Client: The target is a YHS domain-containing protein from Alphaproteobacteria: MCDILPRKARAMLHRRHMITLTLAALAAPAKAQPYLAEGGVALRGYDPVAYFTHAEPRRGDPAISAQWGGATWHFTDIASRDSFLAAPDRFAPQYGGYCAWAAAQNYLAPVDPTQWQIVDGRLYLNASARIQRRWQRDIPGHIRRADANWADLRP

The starting minibinder is: QSARARRIRGSRAARRFVRRIKAKVEGLPPADRREMLRALRRLQALVETDEDIEDFEFLMTFMIEQRARRAAQ

In silico complex, binder last:
């Protein structure tokens, strides 16, 4: 299967000539907010919906997938994929899938998908069990700081 | 904050951590190097246990590699 972008589309991505387009409002569709991905796969292949429906981390099946946020997401079943696609921002982890504690420190760090917590209906991930415990010492404070940092910190 | 945490922050392991990170940032553009050294000082001040040193070295290494990749683009 060949999905390589045509040469013309790649040339449009070269920004040397962007000054001719004050159509900065030339809405390249708002580039979907990139999520941390390894080999193109978000959340190391864990199902983002399972945290909400089963209160536990679950690896998704690569055969049950969707493209969203610049990454491929895997799901444990079709119902979870359908739920995600109906409302991705409800289930996708905060801070682009980067570590919540690190984001509060104004840094990007990877996550361990088993170090998770849902707070006020939002999924937060952390880099390790020890980092998760640090985060838990002041969850509202870390969320407040990470929220304030995120606009400038996001890749 | 505790006397134990202060001892760990001054330990051989903590000094080795700082030395290793300083070496890793030498290849970064000057602005990135300055920012990573500031992050190093902040994370070092948060060390309370020997295990924090391991975690923070992992985090710093990721951050430095991310900056290096961007600089190469």
């Amino acid at each position: 299967m060949c999905d390589i972008l045509p040469r013309k589309a790649r040339a449009m991505l070269h920004r040397r000539h962007m000054i001719t387009l004050t159509l900065a409002a030339l809405a390249a569709p708002a580039k979907a907010q990139p999520y941390l991905a390894e080999g193109g796969v978000a959340l190391r292949g864990y199902d983002p919906v399972a945290y909400f429906t089963h209160a536990e981390p679950r690896r998704g099946d690569p055969a049950i997938s969707a493209q969203w946020g610049g990454a491929t997401w895997h799901f444990t079943d079709i119902a979870s994929r359908d739920s995600f696609l109906a409302a991705p921002d409800r289930f996708a982890p905060q801070y682009g899938g980067y570590c919540a504690w690190a984001a509060a420190q104004n840094y990007l760090a990877p996550v361990d998908p088993t170090q998770w917590q849902i707070v006020d209906g939002r999924l937060y991930l952390n880099a390790s069990a020890r980092i998760q415990r640090r985060w838990q010492r002041d969850i509202p404070g870390h969320i407040r700081r990470a929220d304030a940092n995120w606009a400038d910190l996001r890749p | 904050q505790s006397a134990r945490a202060r001892r760990i922050r001054g330990s051989r392991a903590a000094r080795r951590f700082v030395r290793r990170i300083k070496a890793k940032v030498e290849g970064l553009p000057p602005a990135d190097r300055r920012e990573m050294l500031r992050a190093l000082r902040r994370l070092q001040a948060l060390v309370e246990t020997d295990e924090d040193i391991e975690d923070f070295e992992f985090l710093m290494t990721f951050m430095i590699e991310q900056r290096a990749r961007r600089a190469a683009q």

Consultant: All structures here, and the effects of every sequence change, are computed rather than measured.

Client: What happens with serine in place of the binder's Asp55?

Consultant: The modelled interface deteriorates sharply. Asp55 lies against the target's Arg130 and Ile131, forming a salt bridge with the arginine. Serine is shorter and uncharged, which probably explains the loss, though the variant cannot be placed reliably.

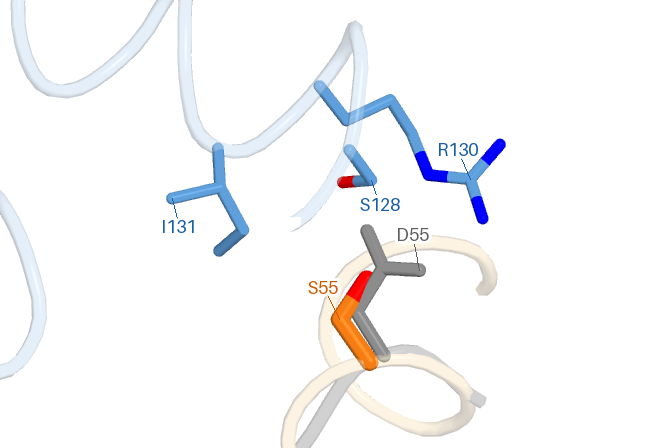
Serine in place of Asp55, overlaid on the earlier pose near Ser128, Arg130 and Ile131, with old side chains gray, new ones orange and target residues blue. Throughout, dashed lines are the polar contacts of just the one model drawn; the text follows the consensus of the predictions, so the two can differ.

Client: And glutamine in place of Glu54, with leucine in place of Phe62?

Consultant: This variant outperforms the start in silico and becomes the working design. Position 54 loses a marginal contact with the target's Arg130. Phe62 rests on the target's Tyr98, Leu108, Ala109 and Pro110, while the smaller leucine keeps Pro110. The binder shifts, giving up Glu48's salt bridges but bringing Arg38 and Arg42 against the target's Tyr107. This variant alone cannot say which replacement helps.

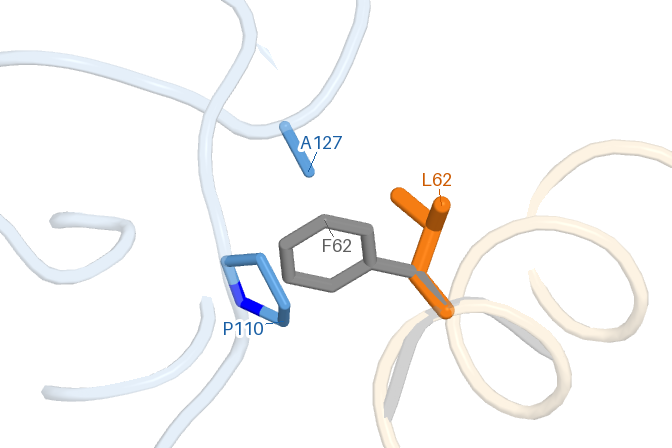
Leucine in place of Phe62 near Pro110 and Ala127, with the old binder overlaid on the new pose.

Client: Aspartate in place of Glu35, plus serine in place of Ala39?

Consultant: The pair is expected to make a much weaker binder. Position 35 loses its faint contact with the target's Tyr107, Ser39 still meets that ring, and the binder's Arg38 and Arg67 lose hydrogen bonds. A polar serine may suit the aromatic surface poorly, but either replacement could be responsible.

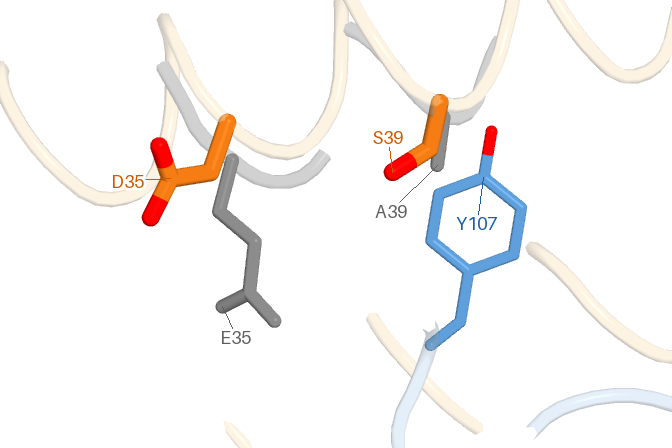
Aspartate in place of Glu35 and serine in place of Ala39, with Tyr107.

Client: What about serine in place of Gly27 and glycine in place of Arg41?

Consultant: That variant underperforms badly in silico. Neither position has a lasting target contact before or after, so the contacts offer no explanation. Glycine might loosen the binder's third helix, or serine strain its loop.

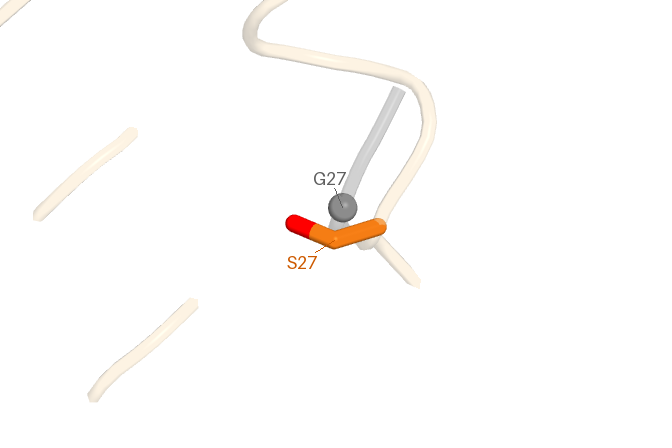
Serine in place of Gly27, with no target residue close enough to draw.

Client: Lysine in place of Arg42, together with asparagine in place of Leu46?

Consultant: The modelled interface deteriorates greatly. Lysine lies against the target's Tyr107 as arginine does, while asparagine loses leucine's light touch on the target's Gln105. Removing a hydrophobic side chain may matter, but the effects cannot be separated.

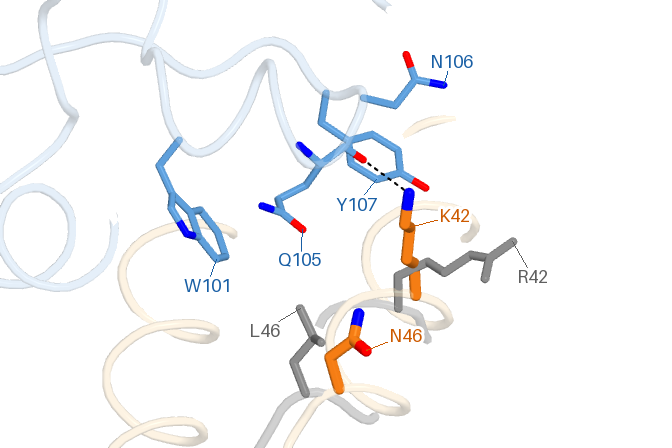
Lysine in place of Arg42 and asparagine in place of Leu46, with Trp101, Gln105, Asn106 and Tyr107.

Client: Glycine in place of Gln54?

Consultant: The modelled interface improves, and Gly54 joins the working design. Neither residue holds a contact with the target. The binder's Met63 gains one with the target's Leu108, so the benefit may be indirect.

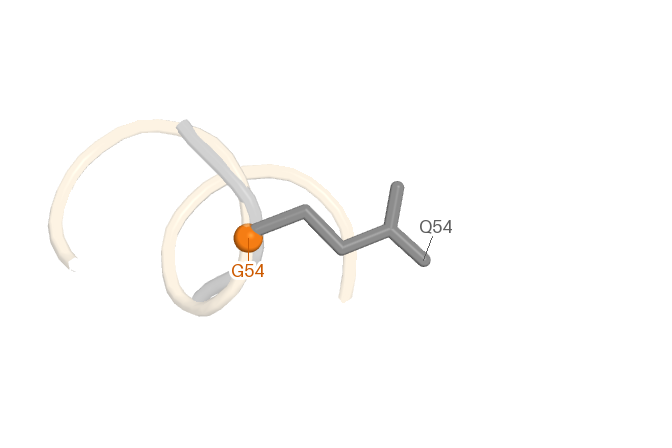
Glycine in place of Gln54, with no target residue within drawing range.

Client: How does alanine in place of Asp52 fare?

Consultant: A far weaker binder is predicted. Asp52 forms a salt bridge with the target's Arg134, which alanine only grazes, and the pose moves. That charge pair probably helps hold the binder in position.

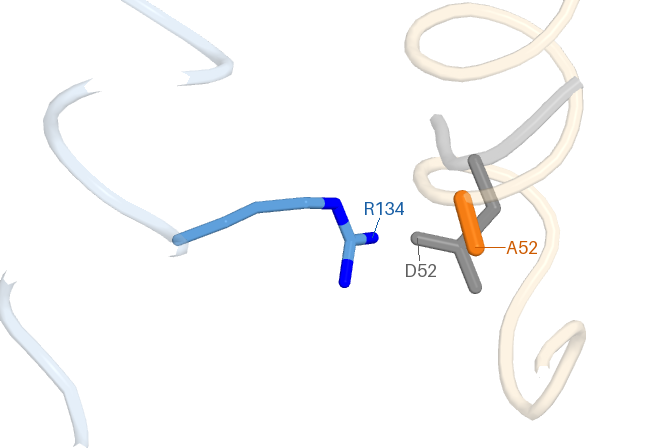
Alanine in place of Asp52, beside Arg134.

Client: And phenylalanine back in place of Leu62?

Consultant: It underperforms the working design in silico. Leucine touches the target's Pro110 and Ala127, whereas the ring again spreads over Tyr98 and Leu108 through Pro110. The binder shifts, recovering Glu48's salt bridges but losing Asp55's bridge to the target's Arg134. Leucine seems to allow a better overall seating despite covering less surface.

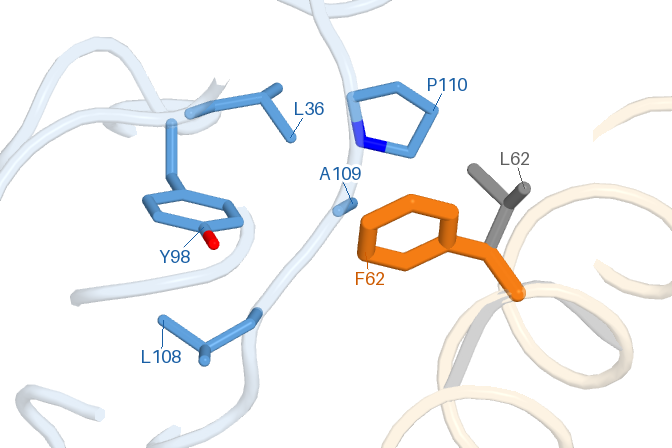
Phenylalanine in place of Leu62 near Leu36, Tyr98, Leu108, Ala109 and Pro110, with the old binder overlaid on the new pose.

Client: Aspartate in place of Met63?

Consultant: This is expected to be a stronger binder, and it becomes the working design. Methionine lies across the target's Tyr107, Leu108 and Ala109. Aspartate keeps only Tyr107 but adds a hydrogen bond to it, and the binder's Glu51 gains a salt bridge with the target's Arg130. These polar contacts apparently outweigh the lost packing, including that of the binder's Arg42 on Tyr107.

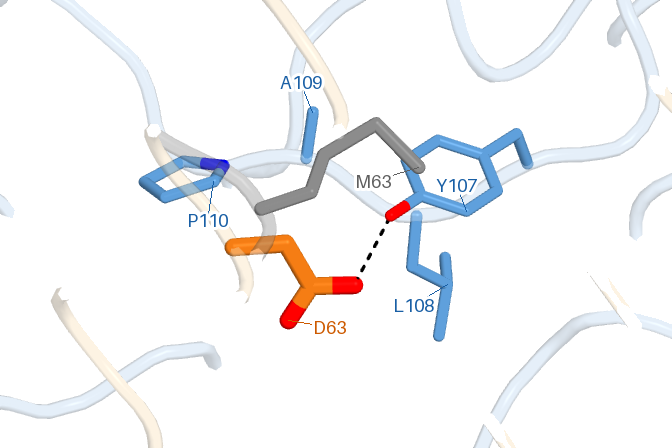
Aspartate in place of Met63, with Tyr107, Leu108, Ala109 and Pro110.

Client: What does phenylalanine in place of Met36 do?

Consultant: The modelled interface deteriorates markedly. Both residues merely brush the target's Tyr107, but salt bridges vanish elsewhere, from the binder's Glu51 to the target's Arg130 and from the binder's Arg69 to the target's Glu38. The rigid ring may disturb how the binder's helices fit together.

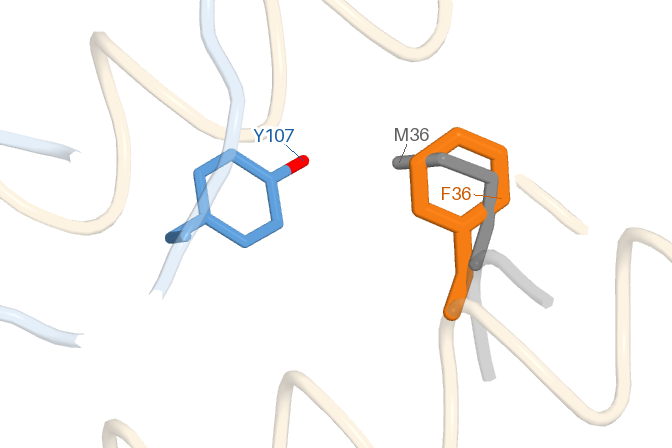
Phenylalanine in place of Met36, near Tyr107.

Client: Methionine in place of Ala39?

Consultant: It performs about equally in silico, so Ala39 stays. Both rest on the target's Tyr107, suggesting room for a longer nonpolar side chain but no reward for it.

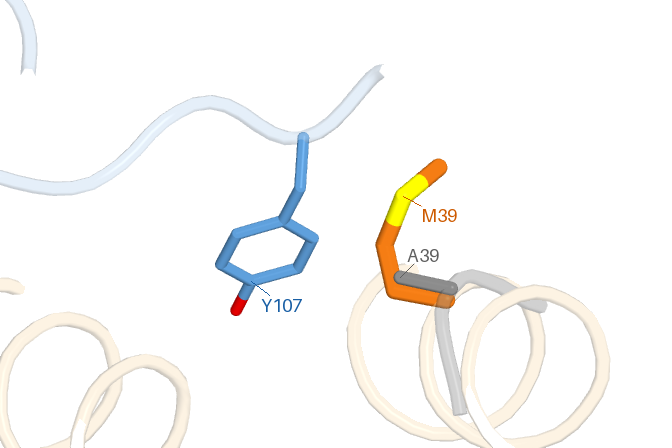
Methionine in place of Ala39, beside Tyr107.

Client: Leucine in place of Arg42, with alanine in place of Glu51?

Consultant: The variant falls far behind in silico, and its pose is too uncertain to interpret. In the working design, Arg42 only skims the target's Asn106, while Glu51 forms salt bridges with the target's Arg130, Arg134 and Arg137. Losing that acid is the likelier cause, though it is not isolated here.

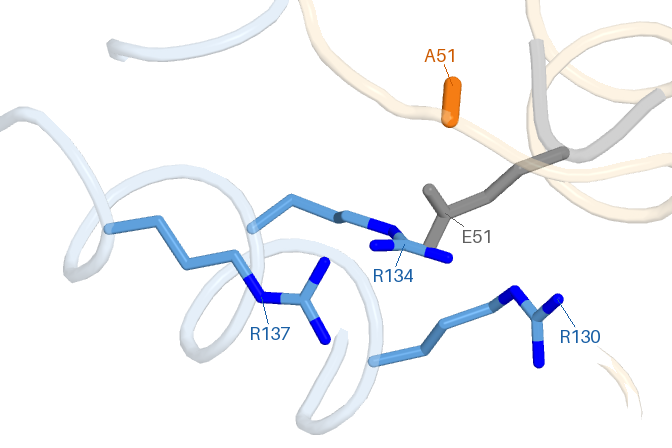
Alanine in place of Glu51, with Arg130, Arg134 and Arg137.

Client: Arginine in place of Ala23?

Consultant: The modelled interface is essentially unchanged, and the replacement is not kept. Neither residue engages the target from this spot on the binder's second helix.

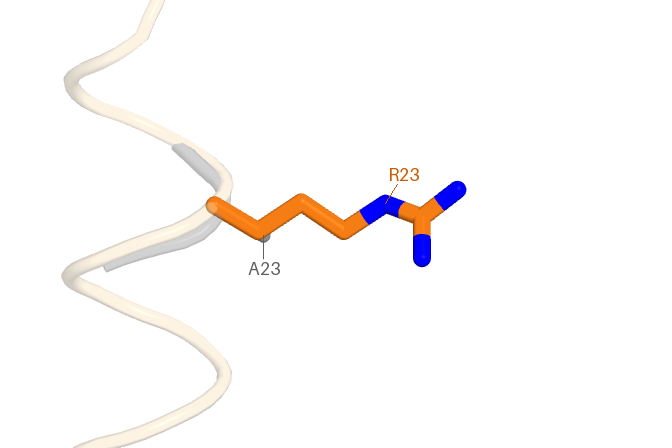
Arginine in place of Ala23, with no target residue near enough to show.

Client: Aspartate in place of Glu51, and leucine in place of Phe58?

Consultant: Predicted binding is much weaker. Aspartate keeps the charge but hardly reaches the target's Arg130 and Arg134. Phe58 covers the target's Ala127, Ser128 and Ile131, while leucine just grazes Ser128. Both replacements shorten a side chain's reach, and either could account for the decline.

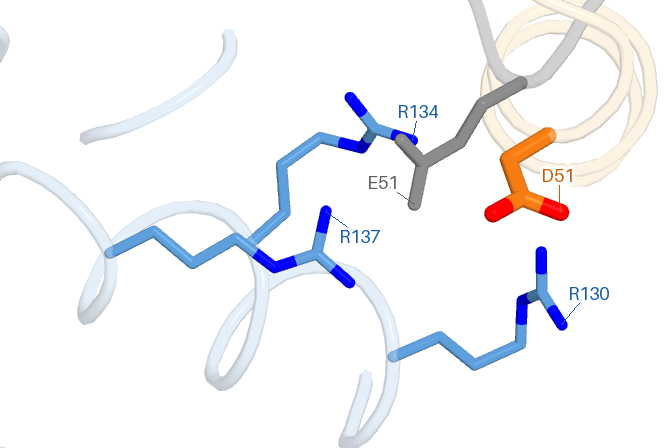
Aspartate in place of Glu51, near Arg130, Arg134 and Arg137.

Client: Tyrosine in place of Phe56?

Consultant: It underperforms by a wide margin in silico. Either ring sits against the target's Trp101 and Gln105, but with tyrosine the binder's Glu51 loses its bridges to the target's Arg130 and Arg134, while the binder's Asp50 gains one to Arg134. Accommodating the hydroxyl may disturb the nearby charge pairing.

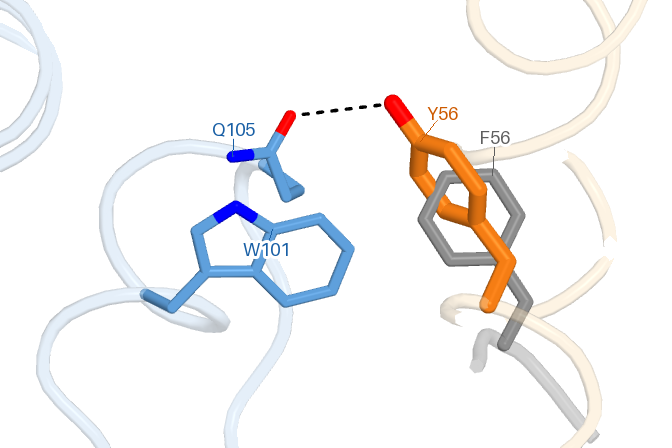
Tyrosine in place of Phe56, with Trp101 and Gln105.

Client: Asparagine in place of Gly10?

Consultant: Expected binding is about the same, so Gly10 remains. This position in the binder's first helix has no stable target contact with either residue.

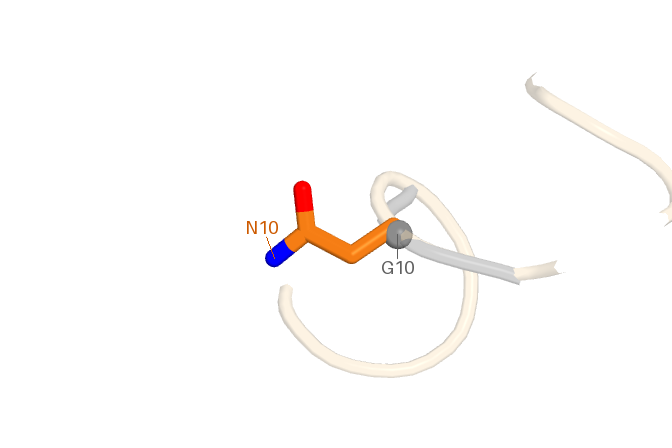
Asparagine in place of Gly10, with no target residue in drawing range.

Client: Glycine in place of Arg42?

Consultant: The modelled interface holds roughly steady, and the working design keeps Arg42. Only a faint contact with the target's Asn106 disappears. The arginine now seems dispensable, which strengthens the suspicion that losing Glu51 is what hurts in the leucine and alanine pair.

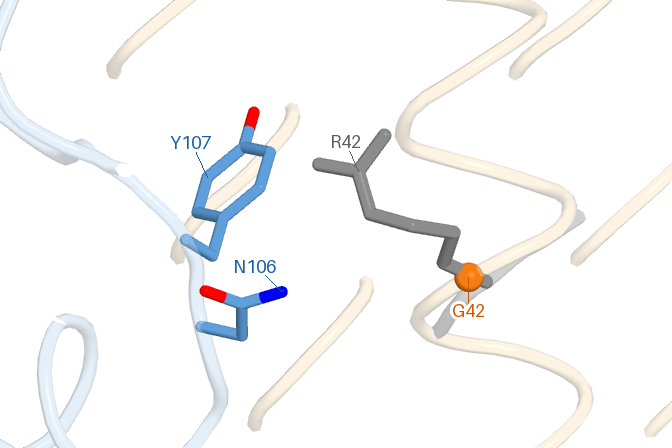
Glycine in place of Arg42, near Asn106 and Tyr107.

Client: And phenylalanine in place of Glu51?

Consultant: The variant is expected to be a far weaker binder. The uncharged ring gives up glutamate's salt bridges to the target's arginines and scarcely touches its Gln105. The binder's Phe58, Leu62 and Asp63 also lose contacts, suggesting that Glu51 helps seat the whole fourth helix.

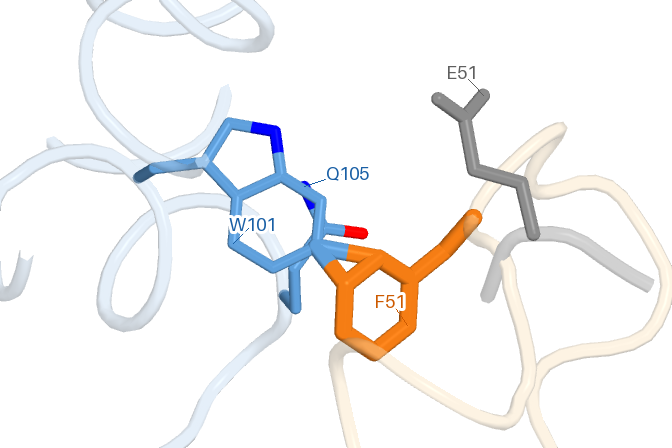
Phenylalanine in place of Glu51 near Trp101 and Gln105, with the old binder overlaid on the new pose.

Client: Which design is best overall?

Consultant: The one carrying Gly54, Leu62 and Asp63. It far outperforms the start in silico, and its interface is predicted with confidence: QSARARRIRGSRAARRFVRRIKAKVEGLPPADRREMLRALRRLQALVETDEDIGDFEFLMTLDIEQRARRAAQ

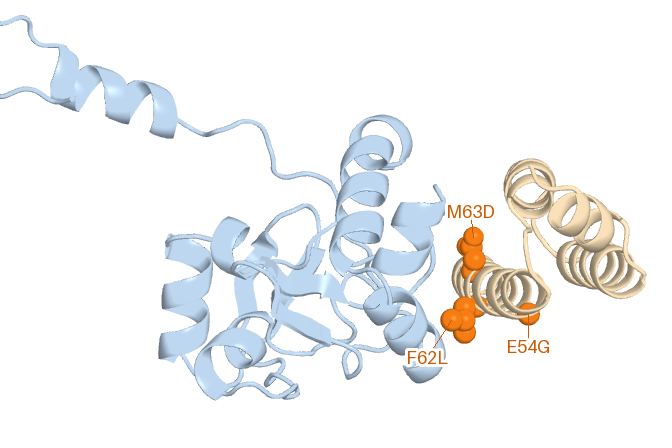
The final complex, with the target pale blue, the binder pale orange and side chains that differ from the start as orange spheres.

Client: What does this target want from a binder?

Consultant: The predictions favor a helix with acids facing the target's Arg130, Arg134 and Arg137: the binder's Glu51, apparently for both reach and charge, along with Asp52 and Asp55. Next to these, they favor hydrophobic side chains, with the binder's Phe56 and Leu59 on the target's Trp101, and Phe58 on its Ile131. Leucine at binder position 62 does better than phenylalanine against the target's Pro110, and glycine beats glutamine at 54.

The target's Tyr107 takes a hydrogen bond from the binder's Asp63 and nonpolar contact from Ala39, Leu43 and Met60. The binder's Gln66 and Arg69 meet the target's Glu38, though no variant tests them directly.

The predictions argue against removing the acids at 51, 52 or 55, adding a hydroxyl to Phe56, or placing phenylalanine at 36 or 62.